# Fitting a minibinder to a carrier domain-containing protein

The surface that this 67-residue minibinder covered on its target, a carrier domain-containing protein, was built from several helices, a short stretch of strand and a few loops, including the start of the chain. It offered a mix of nonpolar side chains, polar side chains and exposed backbone. All structures and binding changes described here were predicted by computation, and none was observed in an experiment.

Target sequence: MAVIDFARTSFPDDAAWHLQISGGLDSATMGSLLLLVNERNSATAGAFQKASKPGPVDRIVLSAVYADAARIMVEHALNQDDFTEDTDFPEGSLGATLLNLVEQLFPGQSITDIRLRRQQSPALFASDLQAAVKIFKV

Starting binder sequence: MKLTEKEQEELAQALVYEIQRARKSGKVDKEKIGKFLEYAIKVLRENGNDELASNVFLMYEIFVAPQ

Folding the sequences together gives this model.
Amino acid sequence: MAVIDFARTSFPDDAAWHLQISGGLDSATMGSLLLLVNERNSATAGAFQKASKPGPVDRIVLSAVYADAARIMVEHALNQDDFTEDTDFPEGSLGATLLNLVEQLFPGQSITDIRLRRQQSPALFASDLQAAVKIFKV
Amino acid sequence: MKLTEKEQEELAQALVYEIQRARKSGKVDKEKIGKFLEYAIKVLRENGNDELASNVFLMYEIFVAPQ
Repeated sequence: MAVIDFARTSFPDDAAWHLQISGGLDSATMGSLLLLVNERNSATAGAFQKASKPGPVDRIVLSAVYADAARIMVEHALNQDDFTEDTDFPEGSLGATLLNLVEQLFPGQSITDIRLRRQQSPALFASDLQAAVKIFKV
Repeated sequence: MKLTEKEQEELAQALVYEIQRARKSGKVDKEKIGKFLEYAIKVLRENGNDELASNVFLMYEIFVAPQ
């Protein structure tokens, strides 16, 4: 976990966290993700320090961070032209990970249908993601 | 335990393989993967790689914990 002062970065000073996703869909998953936490947000930084034995407030904060991380990953996947069910992603790749995530969150739905739902009803799609990640059900 | 940077990446990536294997089987063994997670985080932090430790925890929380 990279806990840093966002005032020393190009990120908004008051953002609590940032998930960076880099590399192509064929790249290894662990080299493609970086979760940054703003040290000035004491609730978030504190929750990550206590992640092995979280209290009730810490669990809520962690749930929000991981729900948002999952949302960012889904948005990244749906923005990639080469992200389809027909693509044969290497085992352990970012693409394979994102495909597993989408199937976990939207079981039985085609990527084409998910893209249409997101395009037609962006606010409802955000609510669908909240439900799928089961935010705050700790 | 001291690991090279490549070995640290391989350790973190092994969690991704474990999750994918569990998904193929239709069963996610939270206790088994949780023990692997604890080991991986401990080793990565001992090697000063807090970034990879955060990544393995993120993967567990997104893919394993909700099961």

The binder's first helix lay along target Thr29, Met30, Glu91 and Gly92 and reached Asn100. Its third helix ran from target Met1 and Leu34, past Tyr66 and Ala70, to Leu101 and Gln104. Each variant below was made from, and compared with, the best design at that point, called the parent.

## Polar side chains on the first helix

With R23K, binding to the target was expected to increase relative to the parent. Binder Arg23 had rested against target Asn100, whereas lysine formed a hydrogen bond with target Gln104. Both side chains are positively charged, so the gain may have come from how the slimmer lysine fitted beside this target helix. R23K was carried forward.

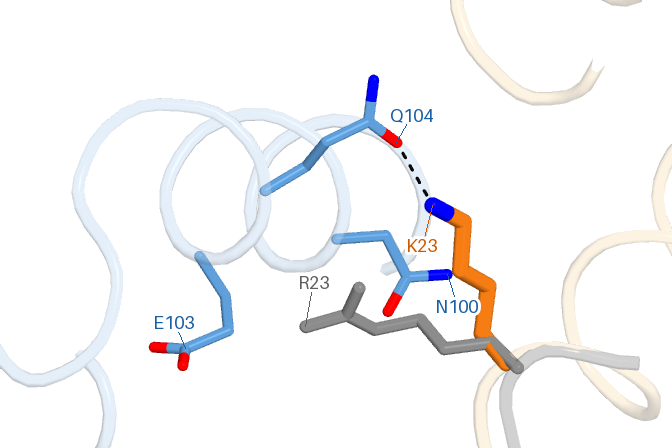
R23K near target Asn100, Glu103 and Gln104, with the old side chain in gray, the new one in orange and target residues in blue. Only one of the repeated predictions is pictured each time, with dashes for its possible hydrogen bonds; the text counts only contacts that most of the models share.

Bearing Q13N, the binder was predicted to bind less strongly. Binder Gln13 had hydrogen-bonded to the backbone of target Met30 and Gly92, while asparagine only lay against Met30. Asparagine carries the same amide on a chain one carbon shorter, probably too short to bridge the two sites. A backbone hydrogen bond between binder Asp50 and target Met1 also disappeared, and the edit was dropped.

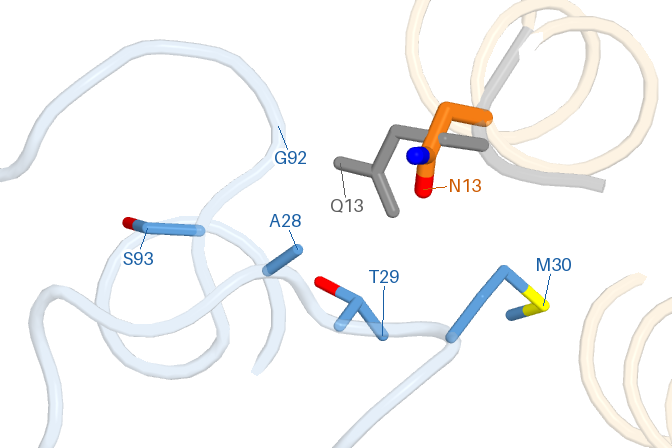
Q13N beside target Ala28, Thr29, Met30, Gly92 and Ser93.

## Around target Met30

The M59E variant was modelled as binding far more weakly than the parent. Binder Met59 had nestled among target Thr29, Met30 and Thr97. The variant could not be placed reliably on the target, so its contacts were unknown. A plausible reason for the loss was the cost of stripping water from a charged carboxylate where a nonpolar chain had fitted. Methionine stayed.

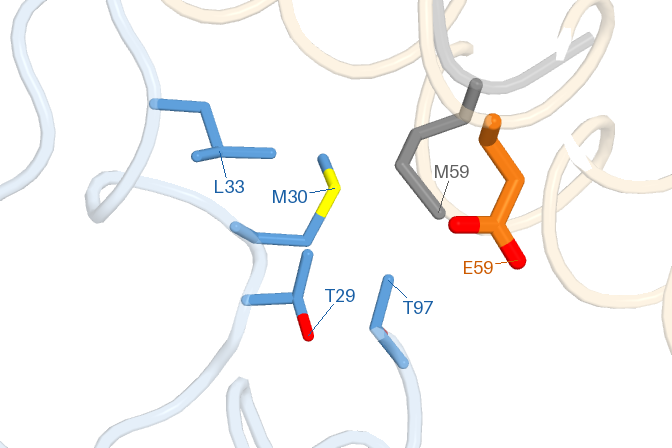
M59E with target Thr29, Met30, Leu33 and Thr97.

Taken on its own, N55L appeared neutral for predicted binding. Binder Asn55 had touched target Met30 and Leu33 and hydrogen-bonded to the backbone of both. Leucine kept the packing but could not make those bonds, and the binder also lost two hydrogen bonds to target Met1. Burying a nonpolar side chain may have made up the difference. The parent kept asparagine.

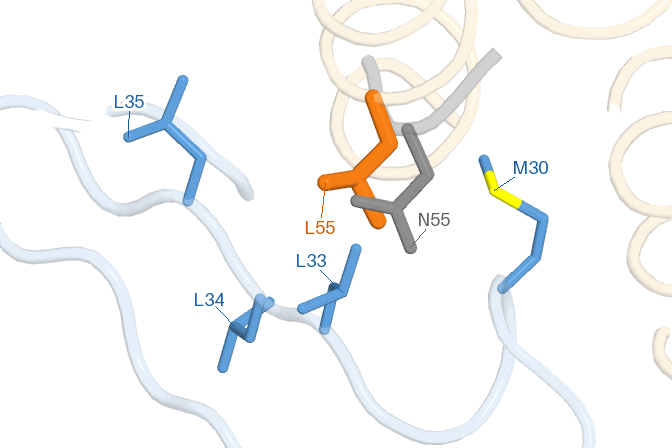
N55L next to target Met30, Leu33, Leu34 and Leu35.

For computed binding, V16M was harmful. Binder Val16 had fitted against target Thr29, Met30 and Gly92. Methionine kept Met30 but traded the other two for target Thr97, and the contacts of binder Val56 and Met59 shifted as well. The compact, branched valine seemed to suit this space better than a long, flexible chain, and it was retained.

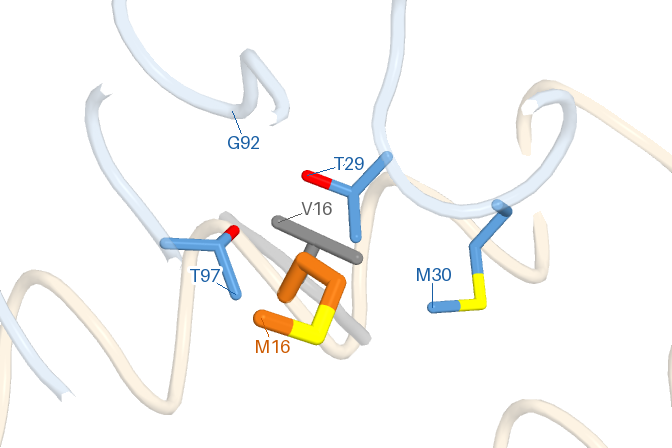
V16M among target Thr29, Met30, Gly92 and Thr97.

The predicted outcome for Q13Y, compared with the parent, was a large loss. Tyrosine leaned on target Met30 without either of glutamine's hydrogen bonds. Binder Ala12 also left target Met30, and binder Val16 left target Thr29 and Gly92, suggesting that the ring pushed its neighbors away. Both replacements of Gln13 had thus given up the same backbone bonds, and neither was kept.

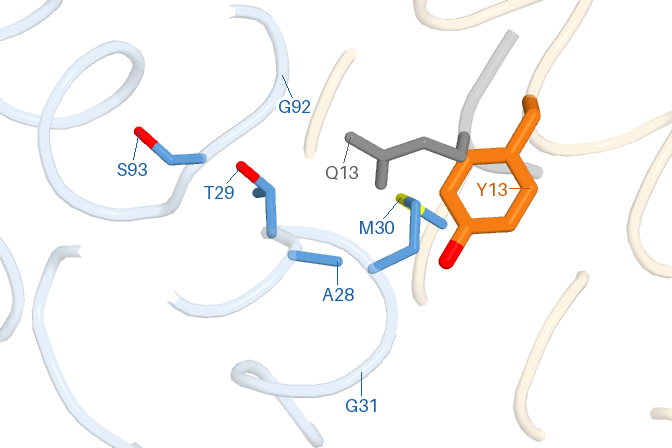
Q13Y with target Ala28 through Gly31, Gly92 and Ser93.

## The third helix near target Phe48 and Tyr66

Once S54F/E61R/I62T was introduced, binding was expected to fall far below that of the parent. Binder Phe54 gave up serine's hydrogen bond to target Met1 but reached target Leu35 and Phe48. Binder Arg61 lay against target Tyr66, as glutamate had. Binder Thr62 kept the backbone hydrogen bond to target Gln104 but touched target Leu101 in place of Ala70. Nearby, binder Phe57 lost its hold on target Ala51 and Tyr66. With size, charge and polarity changing at once, no single edit could be blamed, and the set was discarded.

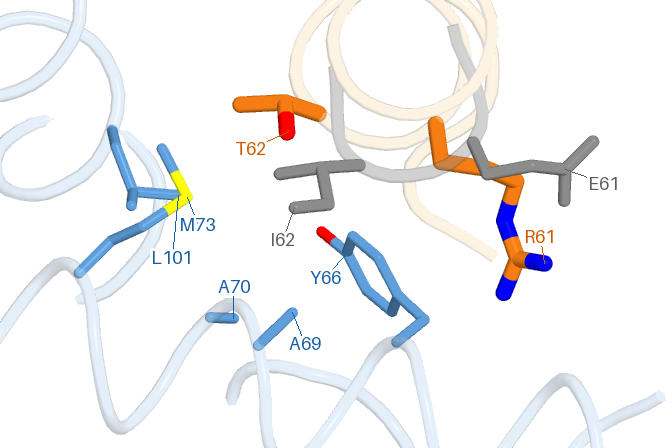
I62T and E61R near target Tyr66, Ala69, Ala70, Met73 and Leu101.

Carrying F57R, the binder was predicted to bind more strongly. Binder Phe57 had touched target Ala51 and Tyr66, and arginine kept only Ala51. Elsewhere, binder Lys23 gained contact with target Asn100 and binder Glu51 with target Met1, while binder Ser54 lost its hydrogen bond to that methionine. These contacts did not clearly explain the gain, though a charged side chain may suit a partly exposed site. F57R joined the parent.

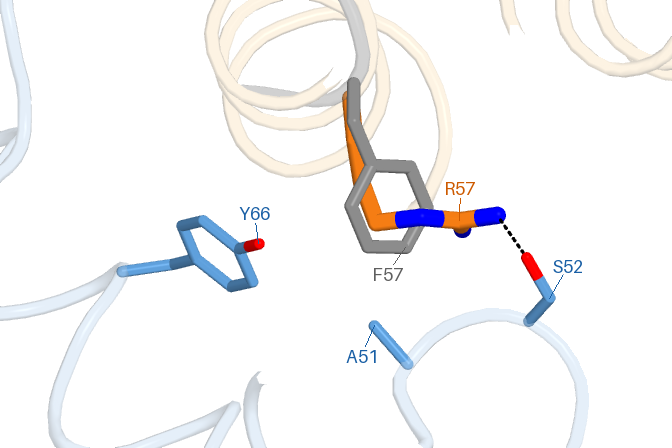
F57R beside target Ala51, Ser52 and Tyr66.

The S54I variant showed stronger computed binding than the parent. Binder Ser54 had by now only grazed target Ala2, Leu35 and Phe48, whereas isoleucine settled against Leu35 and Phe48. A larger hydrocarbon side chain probably covered a nonpolar patch that serine had left open. This apparently outweighed losing the hydrogen bond from binder Asn55 to target Met30 and the contact of binder Met59 with target Thr97. S54I was carried forward.

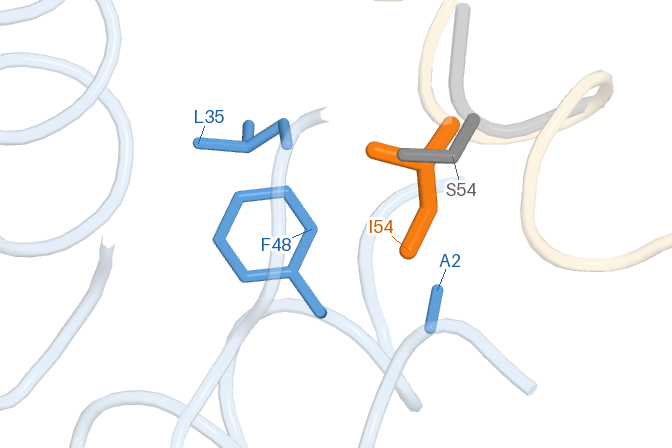
S54I facing target Ala2, Leu35 and Phe48.

## Beside target Glu91, Asn100 and Met30

Taken together, Y17I/K23L/V56S appeared to favor binding in the model. Binder Ile17 kept tyrosine's contact with target Glu91 but not with Gly92. Binder Leu23 stayed against target Asn100 without lysine's hydrogen bond to target Gln104, so that bond was dispensable in this combination. Binder Ser56 only brushed target Met30, where valine had packed. Meanwhile, binder Gln13 gained contacts with target Ala28 and Met30 and a hydrogen bond to the backbone of target Thr29. The smaller side chains may have let the first helix seat more closely, although no edit could be credited alone. All three entered the parent.

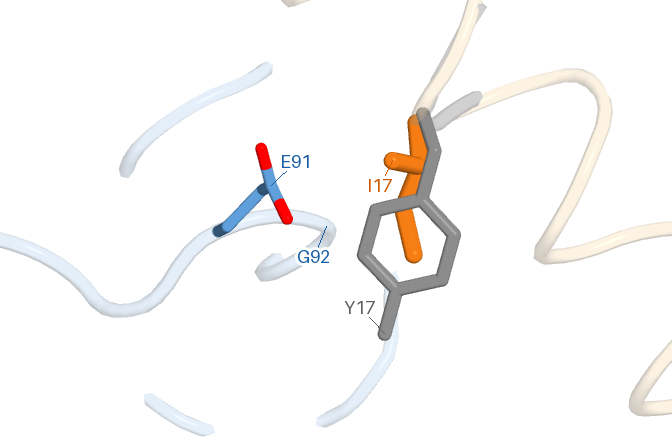
Y17I next to target Glu91 and Gly92.

## The far end of the third helix

For predicted binding, L58W was detrimental. Binder Leu58 had rested on target Tyr66, and tryptophan additionally reached target Leu19, Leu33, Ala69 and Met73. However, binder Gln13 lost its bond to target Thr29 and its packing against Met30, and binder Val16 parted from target Gly92. The bulky ring may have won local contacts at the cost of unseating the first helix. Leucine stayed.

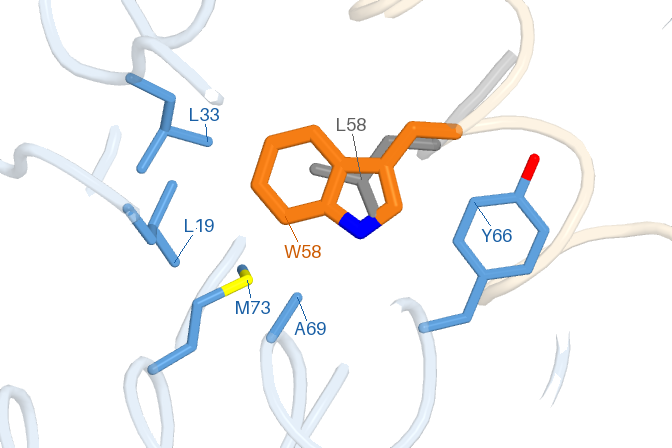
L58W among target Leu19, Leu33, Tyr66, Ala69 and Met73.

Set against the parent, the computed result for I62Y was a steep loss. Binder Ile62 had sat against target Ala70, with its backbone hydrogen-bonded to target Gln104. Tyrosine kept both interactions, added packing with target Tyr66, Met73 and Leu101, and hydrogen-bonded to the backbone of Tyr66 and Ala70. Only the contact between binder Met59 and target Leu33 was lost, so the contacts did not account for so large a drop. The ring may have been too big to fit without strain, and the edit was rejected.

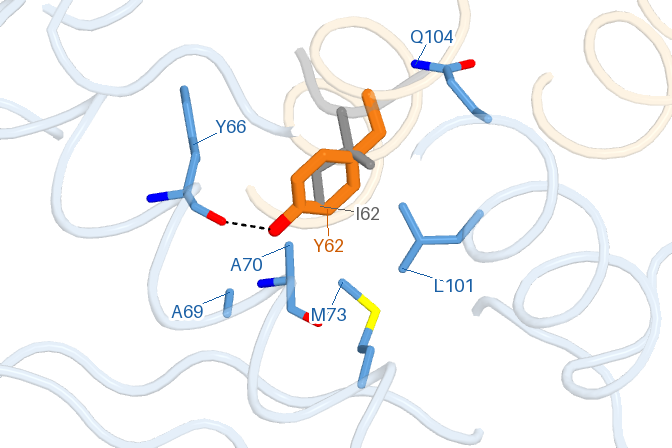
I62Y with target Tyr66, Ala69, Ala70, Met73, Leu101 and Gln104.

With F63T in place, binding was expected to decrease relative to the parent. The ring of binder Phe63 had covered target Thr97, Asn100 and Leu101, while threonine offered only a hydrogen bond from its backbone to target Gln104. Other contacts shifted in both directions, including a new hydrogen bond from binder Arg57 to target Ser52. A small polar side chain probably could not replace the broad aromatic face on this target helix. Phenylalanine was retained.

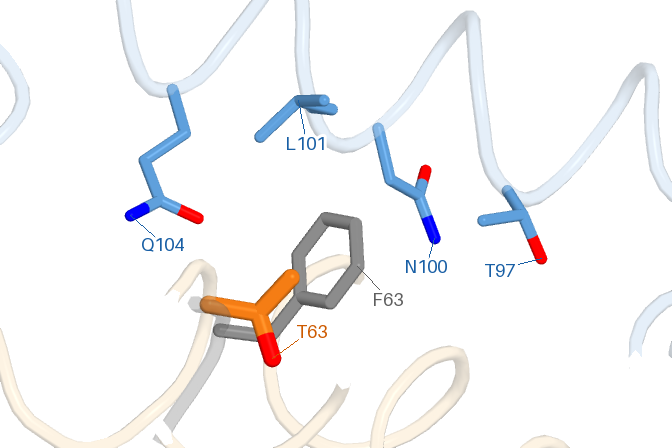
F63T beside target Thr97, Asn100, Leu101 and Gln104.

Bearing I62S, the binder was modelled as holding the target less tightly. Serine preserved the backbone bond to target Gln104 but lost isoleucine's contact with target Ala70. Binder Gln67 gained a hydrogen bond to target Gln104, while binder Gln13 lost its bond to target Thr29. Read alongside the tyrosine and threonine variants, this suggested that binder position 62 preferred a medium-sized nonpolar side chain. The parent was unchanged.

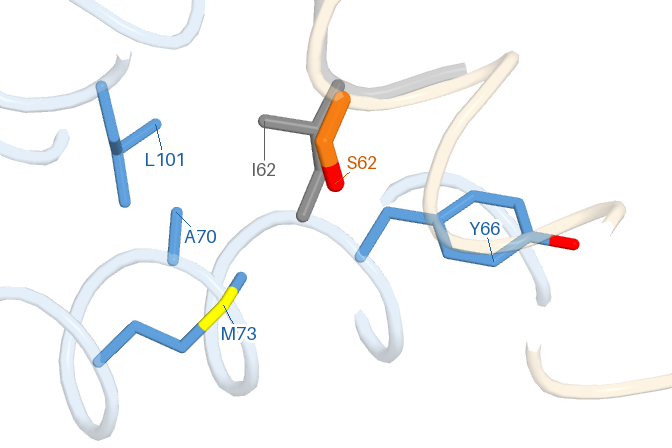
I62S near target Tyr66, Ala70, Met73 and Leu101.

## Contacts with target Glu91 and Phe48

By itself, R21K seemed to make little difference to predicted binding. Binder Arg21 had lain against target Glu91 and formed a salt bridge with it, whereas lysine hardly reached that residue. Salt bridges at a protein surface compete with water and often add little, which may explain the tolerance, especially as the positive charge remained. The parent kept arginine.

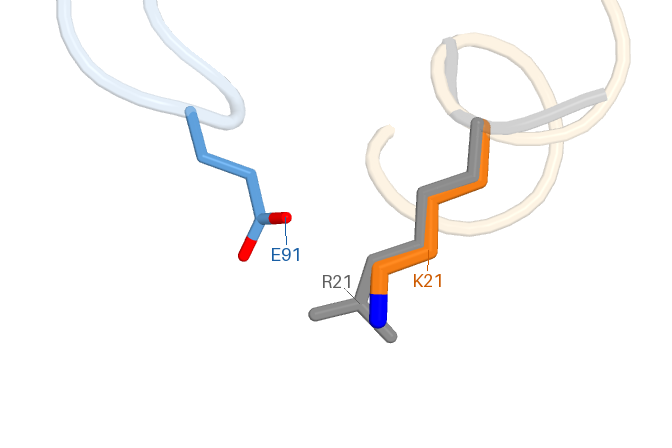
R21K opposite target Glu91.

For modelled binding, I54L was essentially inconsequential. Leucine touched target Ala2, Leu35 and Phe48, just as binder Ile54 did in the parent. The two side chains are equal in size and differ in where they branch, so this patch seemed to need nonpolar cover more than one exact shape. Isoleucine stayed.

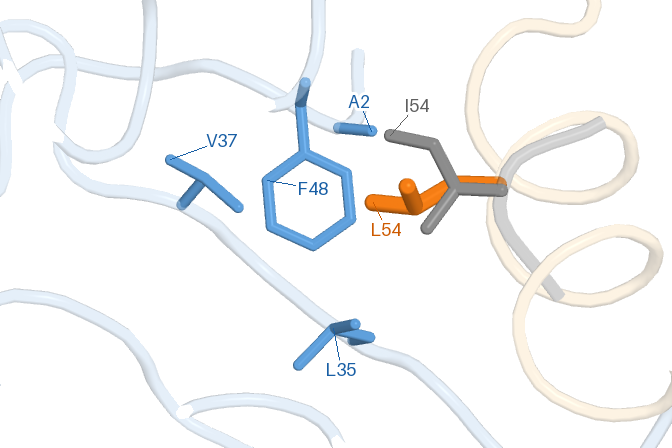
I54L facing target Ala2, Leu35, Val37 and Phe48.

## The interface as a whole

The best design carried Y17I/R23L/S54I/V56S/F57R relative to the start. It was predicted to bind far better than the starting design, and its interface was modelled with confidence.

Final binder sequence: MKLTEKEQEELAQALVIEIQRALKSGKVDKEKIGKFLEYAIKVLRENGNDELAINSRLMYEIFVAPQ

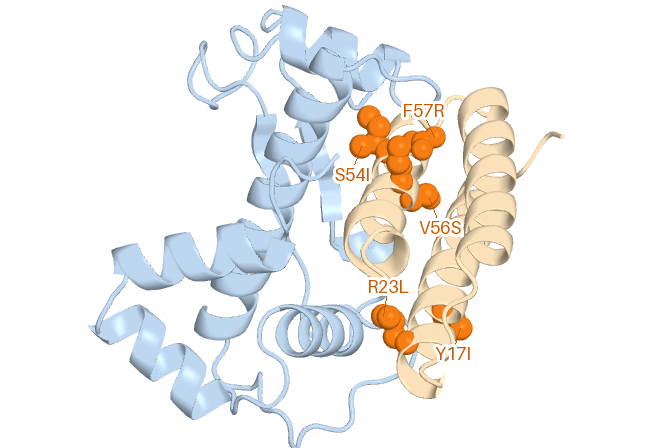
The whole final complex, with the target in pale blue, the binder in pale orange and the side chains that differ from the start as orange spheres.

On the binder's first helix, the predictions favored glutamine at position 13, long enough to bond to the target backbone at Thr29, Met30 and Gly92, with a compact valine at 16. On the third helix, they favored nonpolar side chains matched to their sites: isoleucine or leucine at 54 over target Leu35 and Phe48, leucine at 58 on target Tyr66, methionine at 59 beside target Met30, isoleucine at 62 on target Ala70, and phenylalanine at 63 across target Thr97, Asn100 and Leu101.

Arginine was preferred to phenylalanine at binder position 57, while binder Ile17, Leu23 and Ser56 were supported only as a group. Binder position 21 accepted either arginine or lysine, and position 55 either asparagine or leucine.

The predictions argued against a negative charge at binder position 59, a shorter amide at 13, a longer chain at 16, large rings at 13, 58 or 62, and small polar residues at 62 or 63. Extra contacts alone did not ensure better predicted binding. This target appeared to favor side chains that covered its nonpolar patches while leaving the binder's first helix seated against its backbone.